# Side-chain replacements in a minibinder against NADH-ubiquinone oxidoreductase chain E

The binder covers a surface of *Acidithiobacillus* NADH-ubiquinone oxidoreductase chain E where a helix runs out into a loop, presenting aromatic rings, threonines and backbone groups. Another helix flanks this patch, as does a region of strands and loops.

Target sequence: MLTENALAAIAAERRKYPVDQARSALLAALRIAQEEHGWLPTELIEEVAEVLGIPSIQAFEVATFYTMYDLKPVGKHKLCVCGSVSCFLNGSDDILAHLQKRLGIGIGETTADGLFTLQEVECLGACKDAPVLHLGDRYVEHLTPEGVDALIEQLRGGSSDVR

Starting design, a helical minibinder of 81 residues: GLSKEFLLIALDIQDFNMKIRIIKRKEGPDAADKYMLEFMNYYYRKAEEYGLSEEEIYETHKFQRKYSYKEVLKIYNKKFN

Structure prediction before any mutation:
Amino acid sequence: MLTENALAAIAAERRKYPVDQARSALLAALRIAQEEHGWLPTELIEEVAEVLGIPSIQAFEVATFYTMYDLKPVGKHKLCVCGSVSCFLNGSDDILAHLQKRLGIGIGETTADGLFTLQEVECLGACKDAPVLHLGDRYVEHLTPEGVDALIEQLRGGSSDVR
Amino acid sequence: GLSKEFLLIALDIQDFNMKIRIIKRKEGPDAADKYMLEFMNYYYRKAEEYGLSEEEIYETHKFQRKYSYKEVLKIYNKKFN
């Protein structure tokens, strides 16, 4: 399942660590695998472990522990809305309700066209800027229903490199 | 079941997952990798201190992914409040 490109990138990350610390490269290796495949099926996690020369249980532990890894298929754009108490007090529940209505899906679900997955996450470190969402590496603050609508249309209609 | 210690560890993992997103964004992926390794060492020592079995340790990973932070707090308060 890993391409030559992914194998080379994983090998580069592995070289950052001593021979007896292959496990230290797991976070980067699983990230590389997920970026290429879109999510981490069991077989891909096992392949990463084999490439690093470690027991597959160690790779599986990291993959289940770190919630930025997706262990089931996800849409092209993963919209992660902060649902912490502080974010709730700033109206994140209204934004989550608006997203569910606009996308026609529940939390944890993916649109039928495979374009969007909606997730609720805890505290993004910007509760004062709530309602806030995380879209890849992009951090969208002070959300309004109108801003959500604009974001959705941008992602549907553009060649988006949203990070 | 869901002992007090199990739920506290699950909350620690959830807190970690919030903090690592911040670190990655503000300090970059290498800093996040370092934080991950430090937390894993802390986590396994803490789980041993709490007397969690190897099976319970693994179940905290699945549990913290299955429930949101609010849901875990609700379960904790219902059982131990």

All structures and changes in binding described here are computational predictions, not measurements. Each candidate is made from, and compared with, the best design so far, called the template.

## The target's helix end and its flanks

Consider serine 68 to aspartate together with tyrosine 69 to lysine. Relative to the starting template, predicted affinity is neither raised nor lowered. Binder Tyr69 rests against target Glu122, which binder Ser68 only grazes. Neither new side chain keeps a steady contact, so this packing appears dispensable. The template is retained.

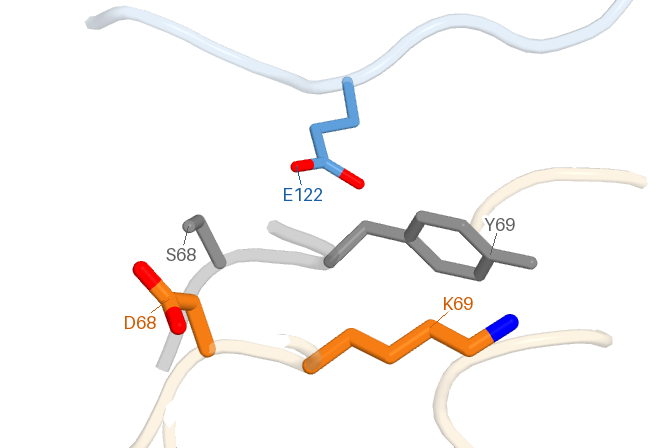
Serine 68 to aspartate and tyrosine 69 to lysine near target Glu122, with old side chains gray, new ones orange and target residues blue. The close-ups each come from a single predicted structure, whose polar contacts are dashed; only those that persist from model to model count as bonds in the text.

As a result of phenylalanine 16 to valine and arginine 65 to histidine, computed affinity holds. Binder Phe16 lies against target Phe65 and Tyr66, whereas valine only brushes the former. Binder Arg65 hydrogen-bonds to the backbone of target Ala63, Thr64, Tyr66 and Tyr69, and histidine keeps only the Thr64 bond. New salt bridges to target Asp129 and Arg31 may compensate. Neither replacement is kept.

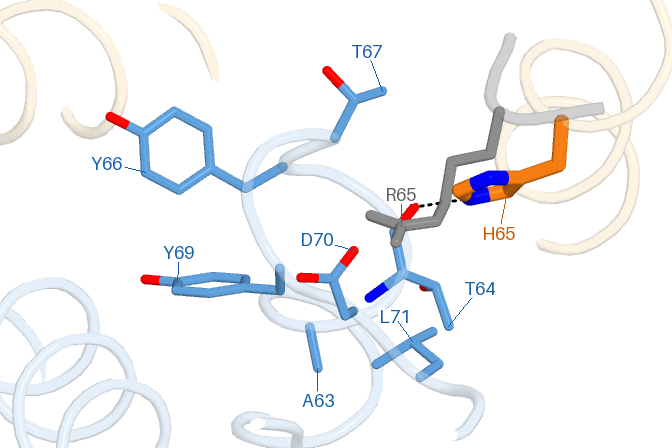
Arginine 65 to histidine, with target Ala63, Thr64, Tyr66 and Tyr69.

With the template as the baseline, asparagine 17 to serine lowers predicted affinity. The amide of binder Asn17 hydrogen-bonds to the backbone of target Phe65 and Thr67 and to the Thr67 side chain. Serine is plausibly too short to span these partners, although the candidate cannot be placed reliably enough to tell.

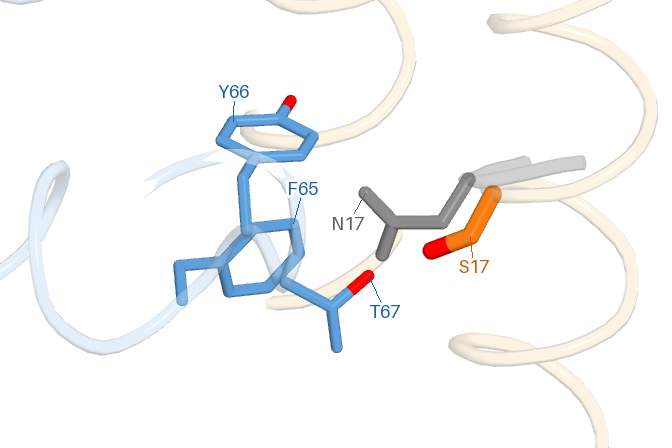
Asparagine 17 to serine, with target Phe65, Tyr66 and Thr67.

Pairing leucine 37 to valine with serine 68 to aspartate is predicted to be a setback. Binder Leu37 sits against target Ser24, which the shorter valine might not reach. The aspartate is tolerated in an earlier candidate, casting suspicion on valine, but the pose is uncertain and neither replacement is isolated.

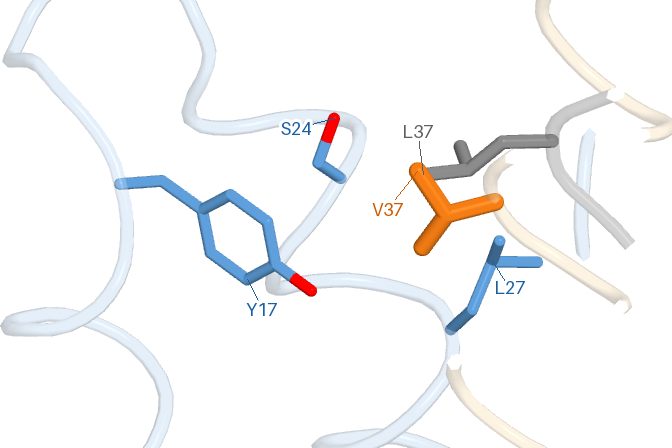
Leucine 37 to valine, with target Tyr17, Ser24 and Leu27.

Given arginine 65 to threonine, binding is expected to be greatly diminished. Besides its backbone hydrogen bonds, binder Arg65 lies along target Thr64, Thr67 and Leu71. A long side chain tipped with hydrogen-bond donors suits the free carbonyls at a helix end. Threonine probably falls short of them, though no dependable pose emerges to show this.

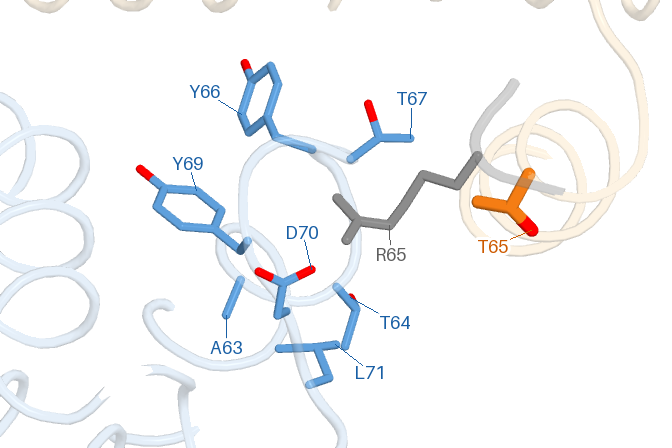
Arginine 65 to threonine, with target Ala63, Thr64, Tyr66, Tyr69 and Leu71.

## The binder's second helix

Modelled with the target, the aspartate 30 to alanine candidate seems no different as a binder. Alanine removes the salt bridge from binder Asp30 to target Lys16 and makes no lasting contact in its place. Ion pairs open to water often contribute little, which may apply here. The starting design remains the template.

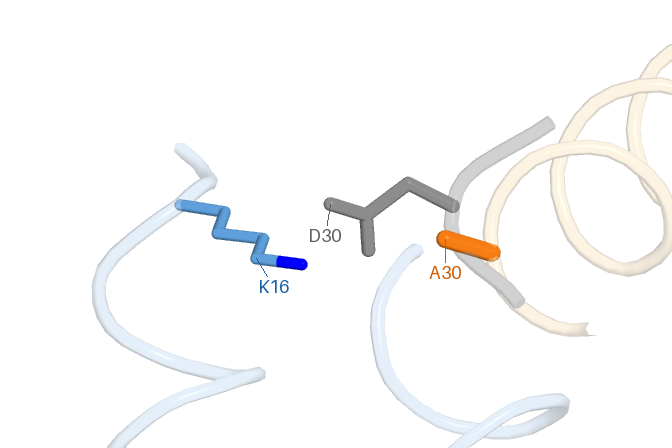
Aspartate 30 to alanine, with target Lys16.

Consider phenylalanine 39 to glutamine. Relative to the template, predicted affinity is raised. Binder Phe39 touches target Phe65, while glutamine has no steady partner on the target. Binder Met36 and Met40 now reach target Tyr66, although some packing elsewhere is lost, including that of Met36 on target Phe65. The benefit therefore seems indirect, perhaps because removing the ring lets the helix settle differently. This candidate becomes the template.

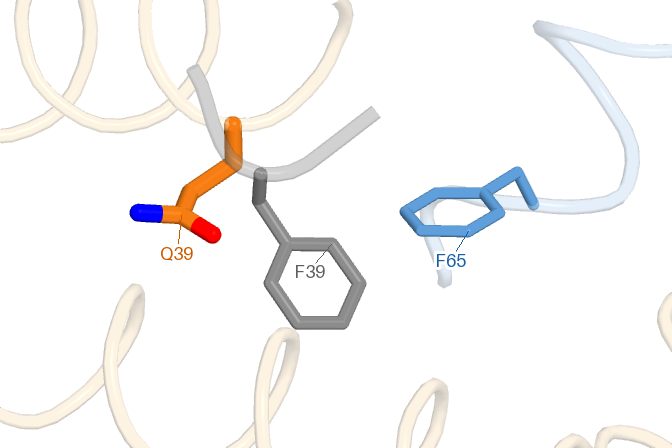
Phenylalanine 39 to glutamine, with target Phe65.

As a result of proline 29 to glutamine, computed affinity increases. Binder Pro29 makes no persistent contact, whereas glutamine lies against target Arg31 and hydrogen-bonds to target Tyr66. Its length and polar tip appear to suit this edge of the site. Binder Asp33 and Met36 also regain their packing on target Leu27 and Phe65, respectively. The template now carries both glutamines.

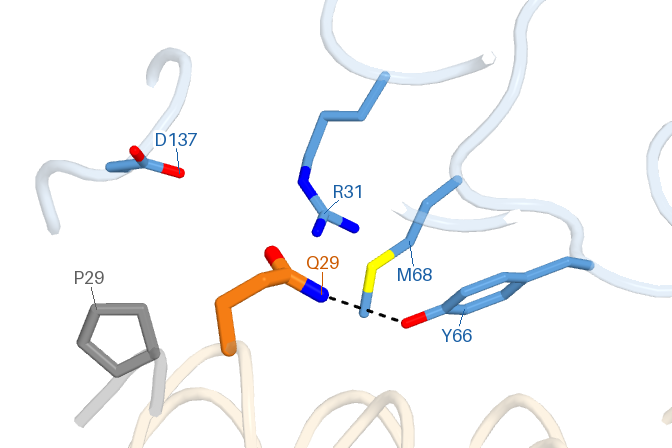
Proline 29 to glutamine, with target Arg31, Tyr66, Met68 and Asp137.

## The binder's first helix

Against this template, asparagine 17 to leucine sharply lowers predicted affinity. Leucine is similar in size and fits against target Tyr66, Thr67 and Met68, but its side chain cannot form the amide's hydrogen bonds. The bonds from binder Arg21 to target Thr67 and from binder Gln29 to target Tyr66 also disappear. Nonpolar packing seems a poor substitute beside these backbone groups.

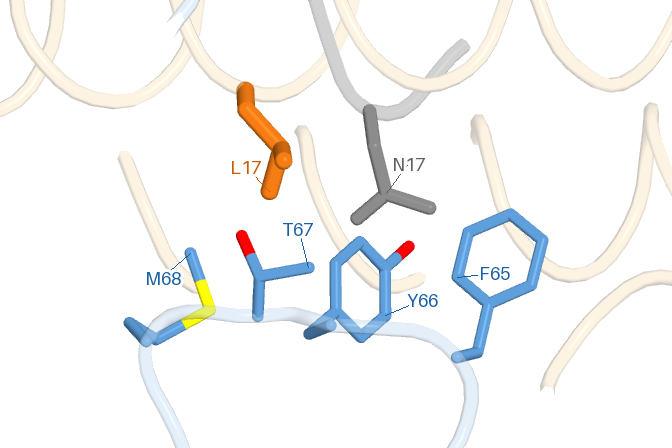
Asparagine 17 to leucine, with target Phe65, Tyr66, Thr67 and Met68.

Arginine 25 to histidine is predicted to be a wash. Binder Arg25 forms salt bridges with target Asp129 and Glu141 and leans on target Ala126 and Tyr139. Histidine retains only the Tyr139 contact, suggesting that the charge pairs add little overall. The template keeps arginine.

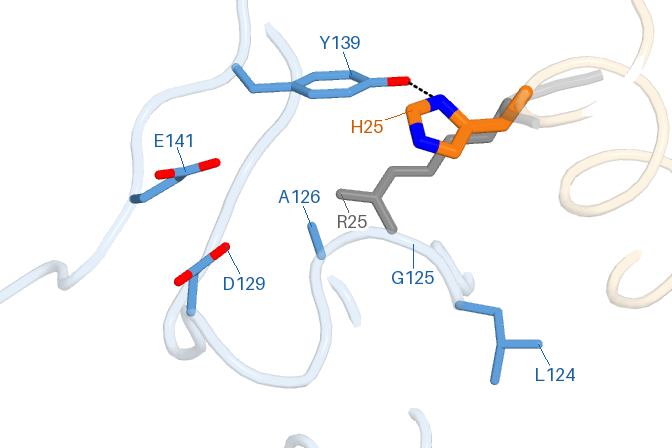
Arginine 25 to histidine, with target Ala126, Asp129, Tyr139 and Glu141.

Given asparagine 17 to threonine, much weaker binding is expected. Threonine only skims target Tyr66 and Thr67 and reproduces none of the asparagine's hydrogen bonds. Binder Arg21 and Gln29 again lose their bonds to this loop. Polarity alone appears insufficient, since a hydroxyl on a short, branched side chain lacks the reach and geometry of an amide.

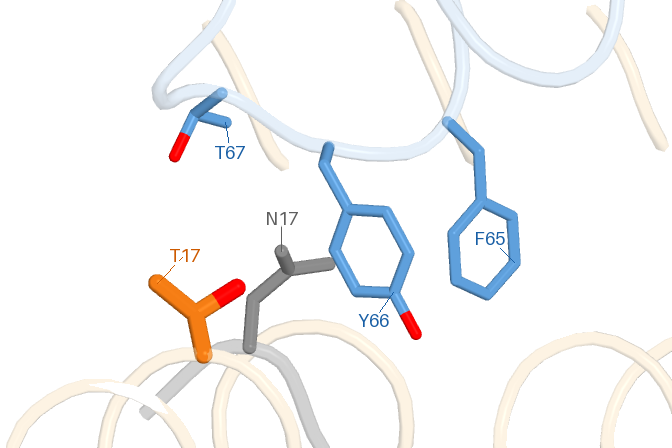
Asparagine 17 to threonine, with target Phe65, Tyr66 and Thr67.

The candidate combining lysine 24 to alanine and arginine 25 to serine, as modelled, seems to bind about as well as the template. Alanine gives up the salt bridge to target Asp137 and most of the contact with target Met68. Serine loses the bridges to target Asp129 and Glu141 but stays against target Tyr139 and bonds to its backbone. These charges again look optional, and the template is unchanged.

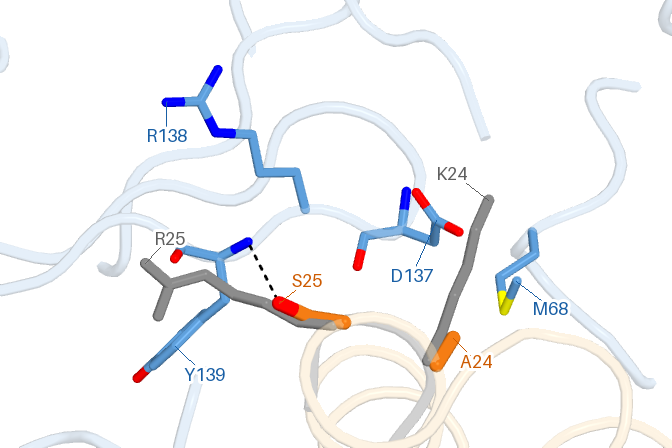
Lysine 24 to alanine and arginine 25 to serine near target Met68, Asp137 and Tyr139, with the old binder laid onto the new pose.

Consider asparagine 17 to glycine together with methionine 18 to arginine. Predicted affinity falls far below that of the template. Arginine preserves the methionine's packing against target Glu122 and Cys123, while glycine, lacking a side chain, holds no stable contact. The other replacements of binder Asn17 make the missing amide the likelier cause, but this pair does not separate the effects.

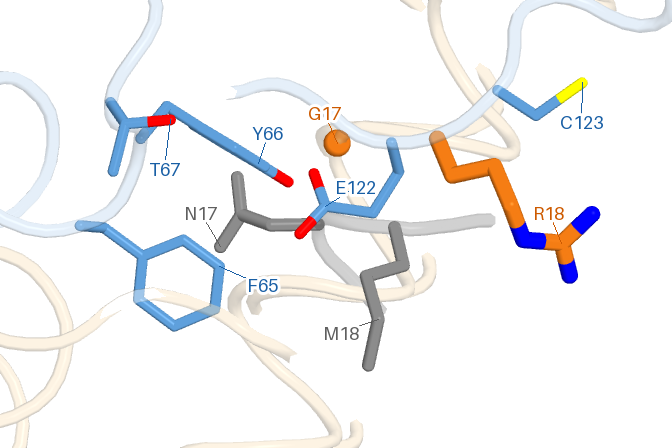
Asparagine 17 to glycine and methionine 18 to arginine, with target Phe65, Thr67, Glu122 and Cys123.

As a result of asparagine 17 to tryptophan, computed affinity decreases steeply. The indole lies across target Phe65, Tyr66 and Thr67 without hydrogen-bonding to them, and binder Arg21 and Gln29 lose their bonds to the loop. Added bulk apparently cannot make up for the missing polar fit.

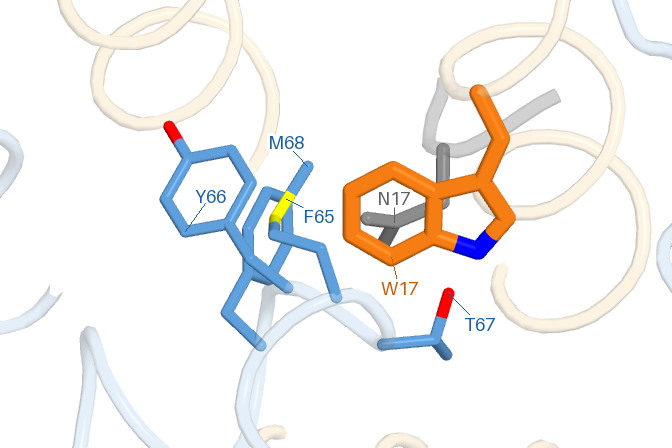
Asparagine 17 to tryptophan, with target Phe65, Tyr66, Thr67 and Met68.

## Around target Thr64 and Phe65

With the template as the baseline, methionine 36 to glutamate lowers predicted affinity. Binder Met36 nestles among target Leu27, Phe65 and Tyr66. Glutamate still reaches Leu27 and Tyr66 but loses Phe65, and placing a carboxylate against this largely nonpolar patch probably carries a cost in shed water.

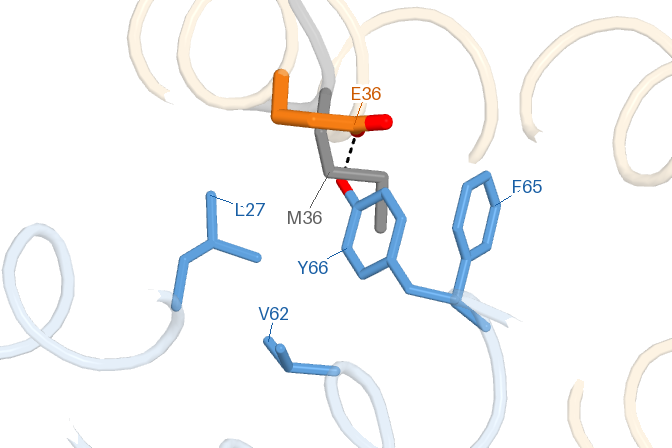
Methionine 36 to glutamate, with target Leu27, Val62, Phe65 and Tyr66.

Arginine 65 to histidine, now on its own, is predicted to be a setback. Histidine touches target Leu71 but, of the arginine's backbone bonds, keeps only that to target Thr64. Binder Tyr58 and His61 also lose contacts along the target helix. The earlier neutral result involves a different template and an accompanying valine at position 16, either of which could mask the cost.

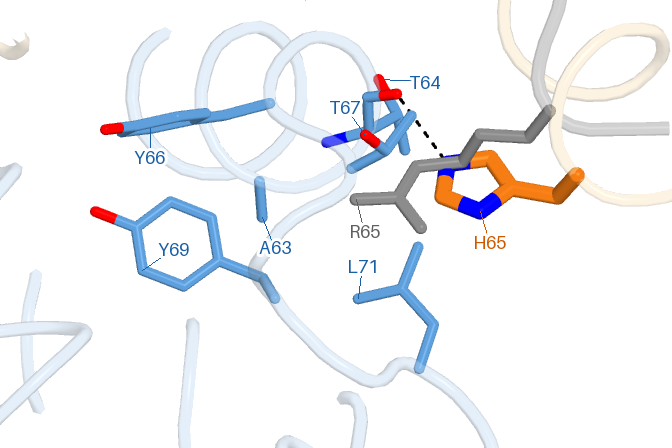
Arginine 65 to histidine, with target Ala63, Thr64, Tyr66, Tyr69 and Leu71.

Given phenylalanine 16 to valine and lysine 62 to leucine, binding is expected to improve. Valine maintains the contact with target Phe65. Leucine settles against target Thr64, which lysine scarcely reaches, and binder Leu37 gains contact with target Arg23. A nonpolar side chain may suit the threonine's methyl group, but neither replacement can be credited alone. Both enter the template.

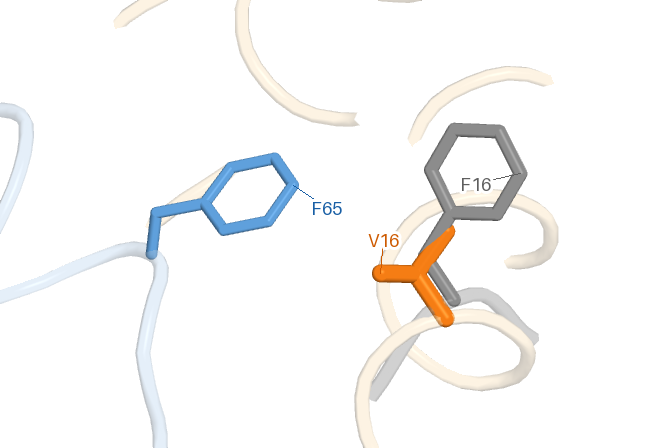
Phenylalanine 16 to valine, with target Phe65.

Modelled with the target, the glutamine 64 to tyrosine candidate seems a weaker binder. Binder Gln64 hydrogen-bonds to the backbone of target Thr64 and Phe65. Tyrosine keeps the Phe65 bond and adds packing against target Phe65 and Thr67, but loses the Thr64 bond. Binder Tyr58 and His61 also lose contacts, suggesting that the ring disturbs the seating of the third helix. The replacement is not kept.

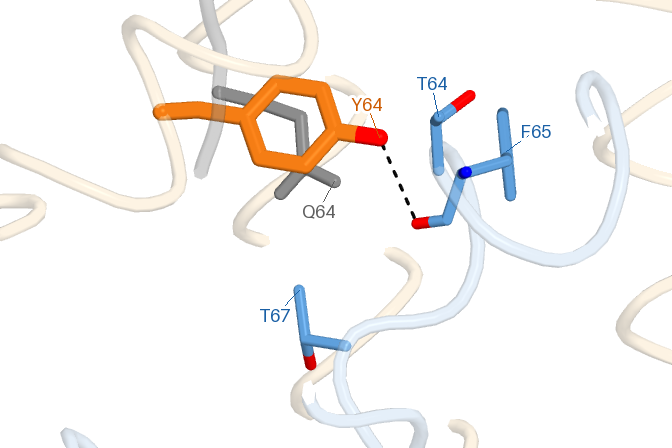
Glutamine 64 to tyrosine, with target Thr64, Phe65 and Thr67.

## The whole interface

The best design overall combines phenylalanine 16 to valine, proline 29 to glutamine, phenylalanine 39 to glutamine and lysine 62 to leucine. It is predicted to bind far better than the starting design, and its interface is modelled with confidence.

Final sequence: GLSKEFLLIALDIQDVNMKIRIIKRKEGQDAADKYMLEQMNYYYRKAEEYGLSEEEIYETHLFQRKYSYKEVLKIYNKKFN

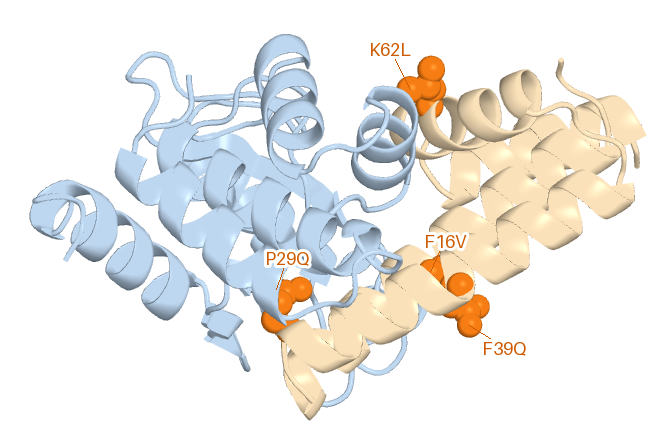
The final complex, with the target pale blue, the binder pale orange and side chains that differ from the start as orange spheres.

Above all, the predictions favor a binder that satisfies the target backbone from Ala63 to Tyr69. They favor a compact amide at binder Asn17, a longer amide at Gln64 and a far-reaching hydrogen-bond donor at Arg65. Around this polar core, they prefer nonpolar Met36 against target Leu27, Phe65 and Tyr66, Gln29 reaching target Arg31 and Tyr66, and glutamine over phenylalanine at position 39. Binder Val16 and Leu62 are favored as a pair, and Leu37 is probably worth retaining.

The salt bridges from binder positions 24, 25 and 30 appear dispensable. The changes to avoid, on these predictions, are shortening binder Arg65, placing a negative charge at position 36, and exchanging Asn17 or Gln64 for side chains that cannot reproduce their hydrogen bonds, even when these add packing.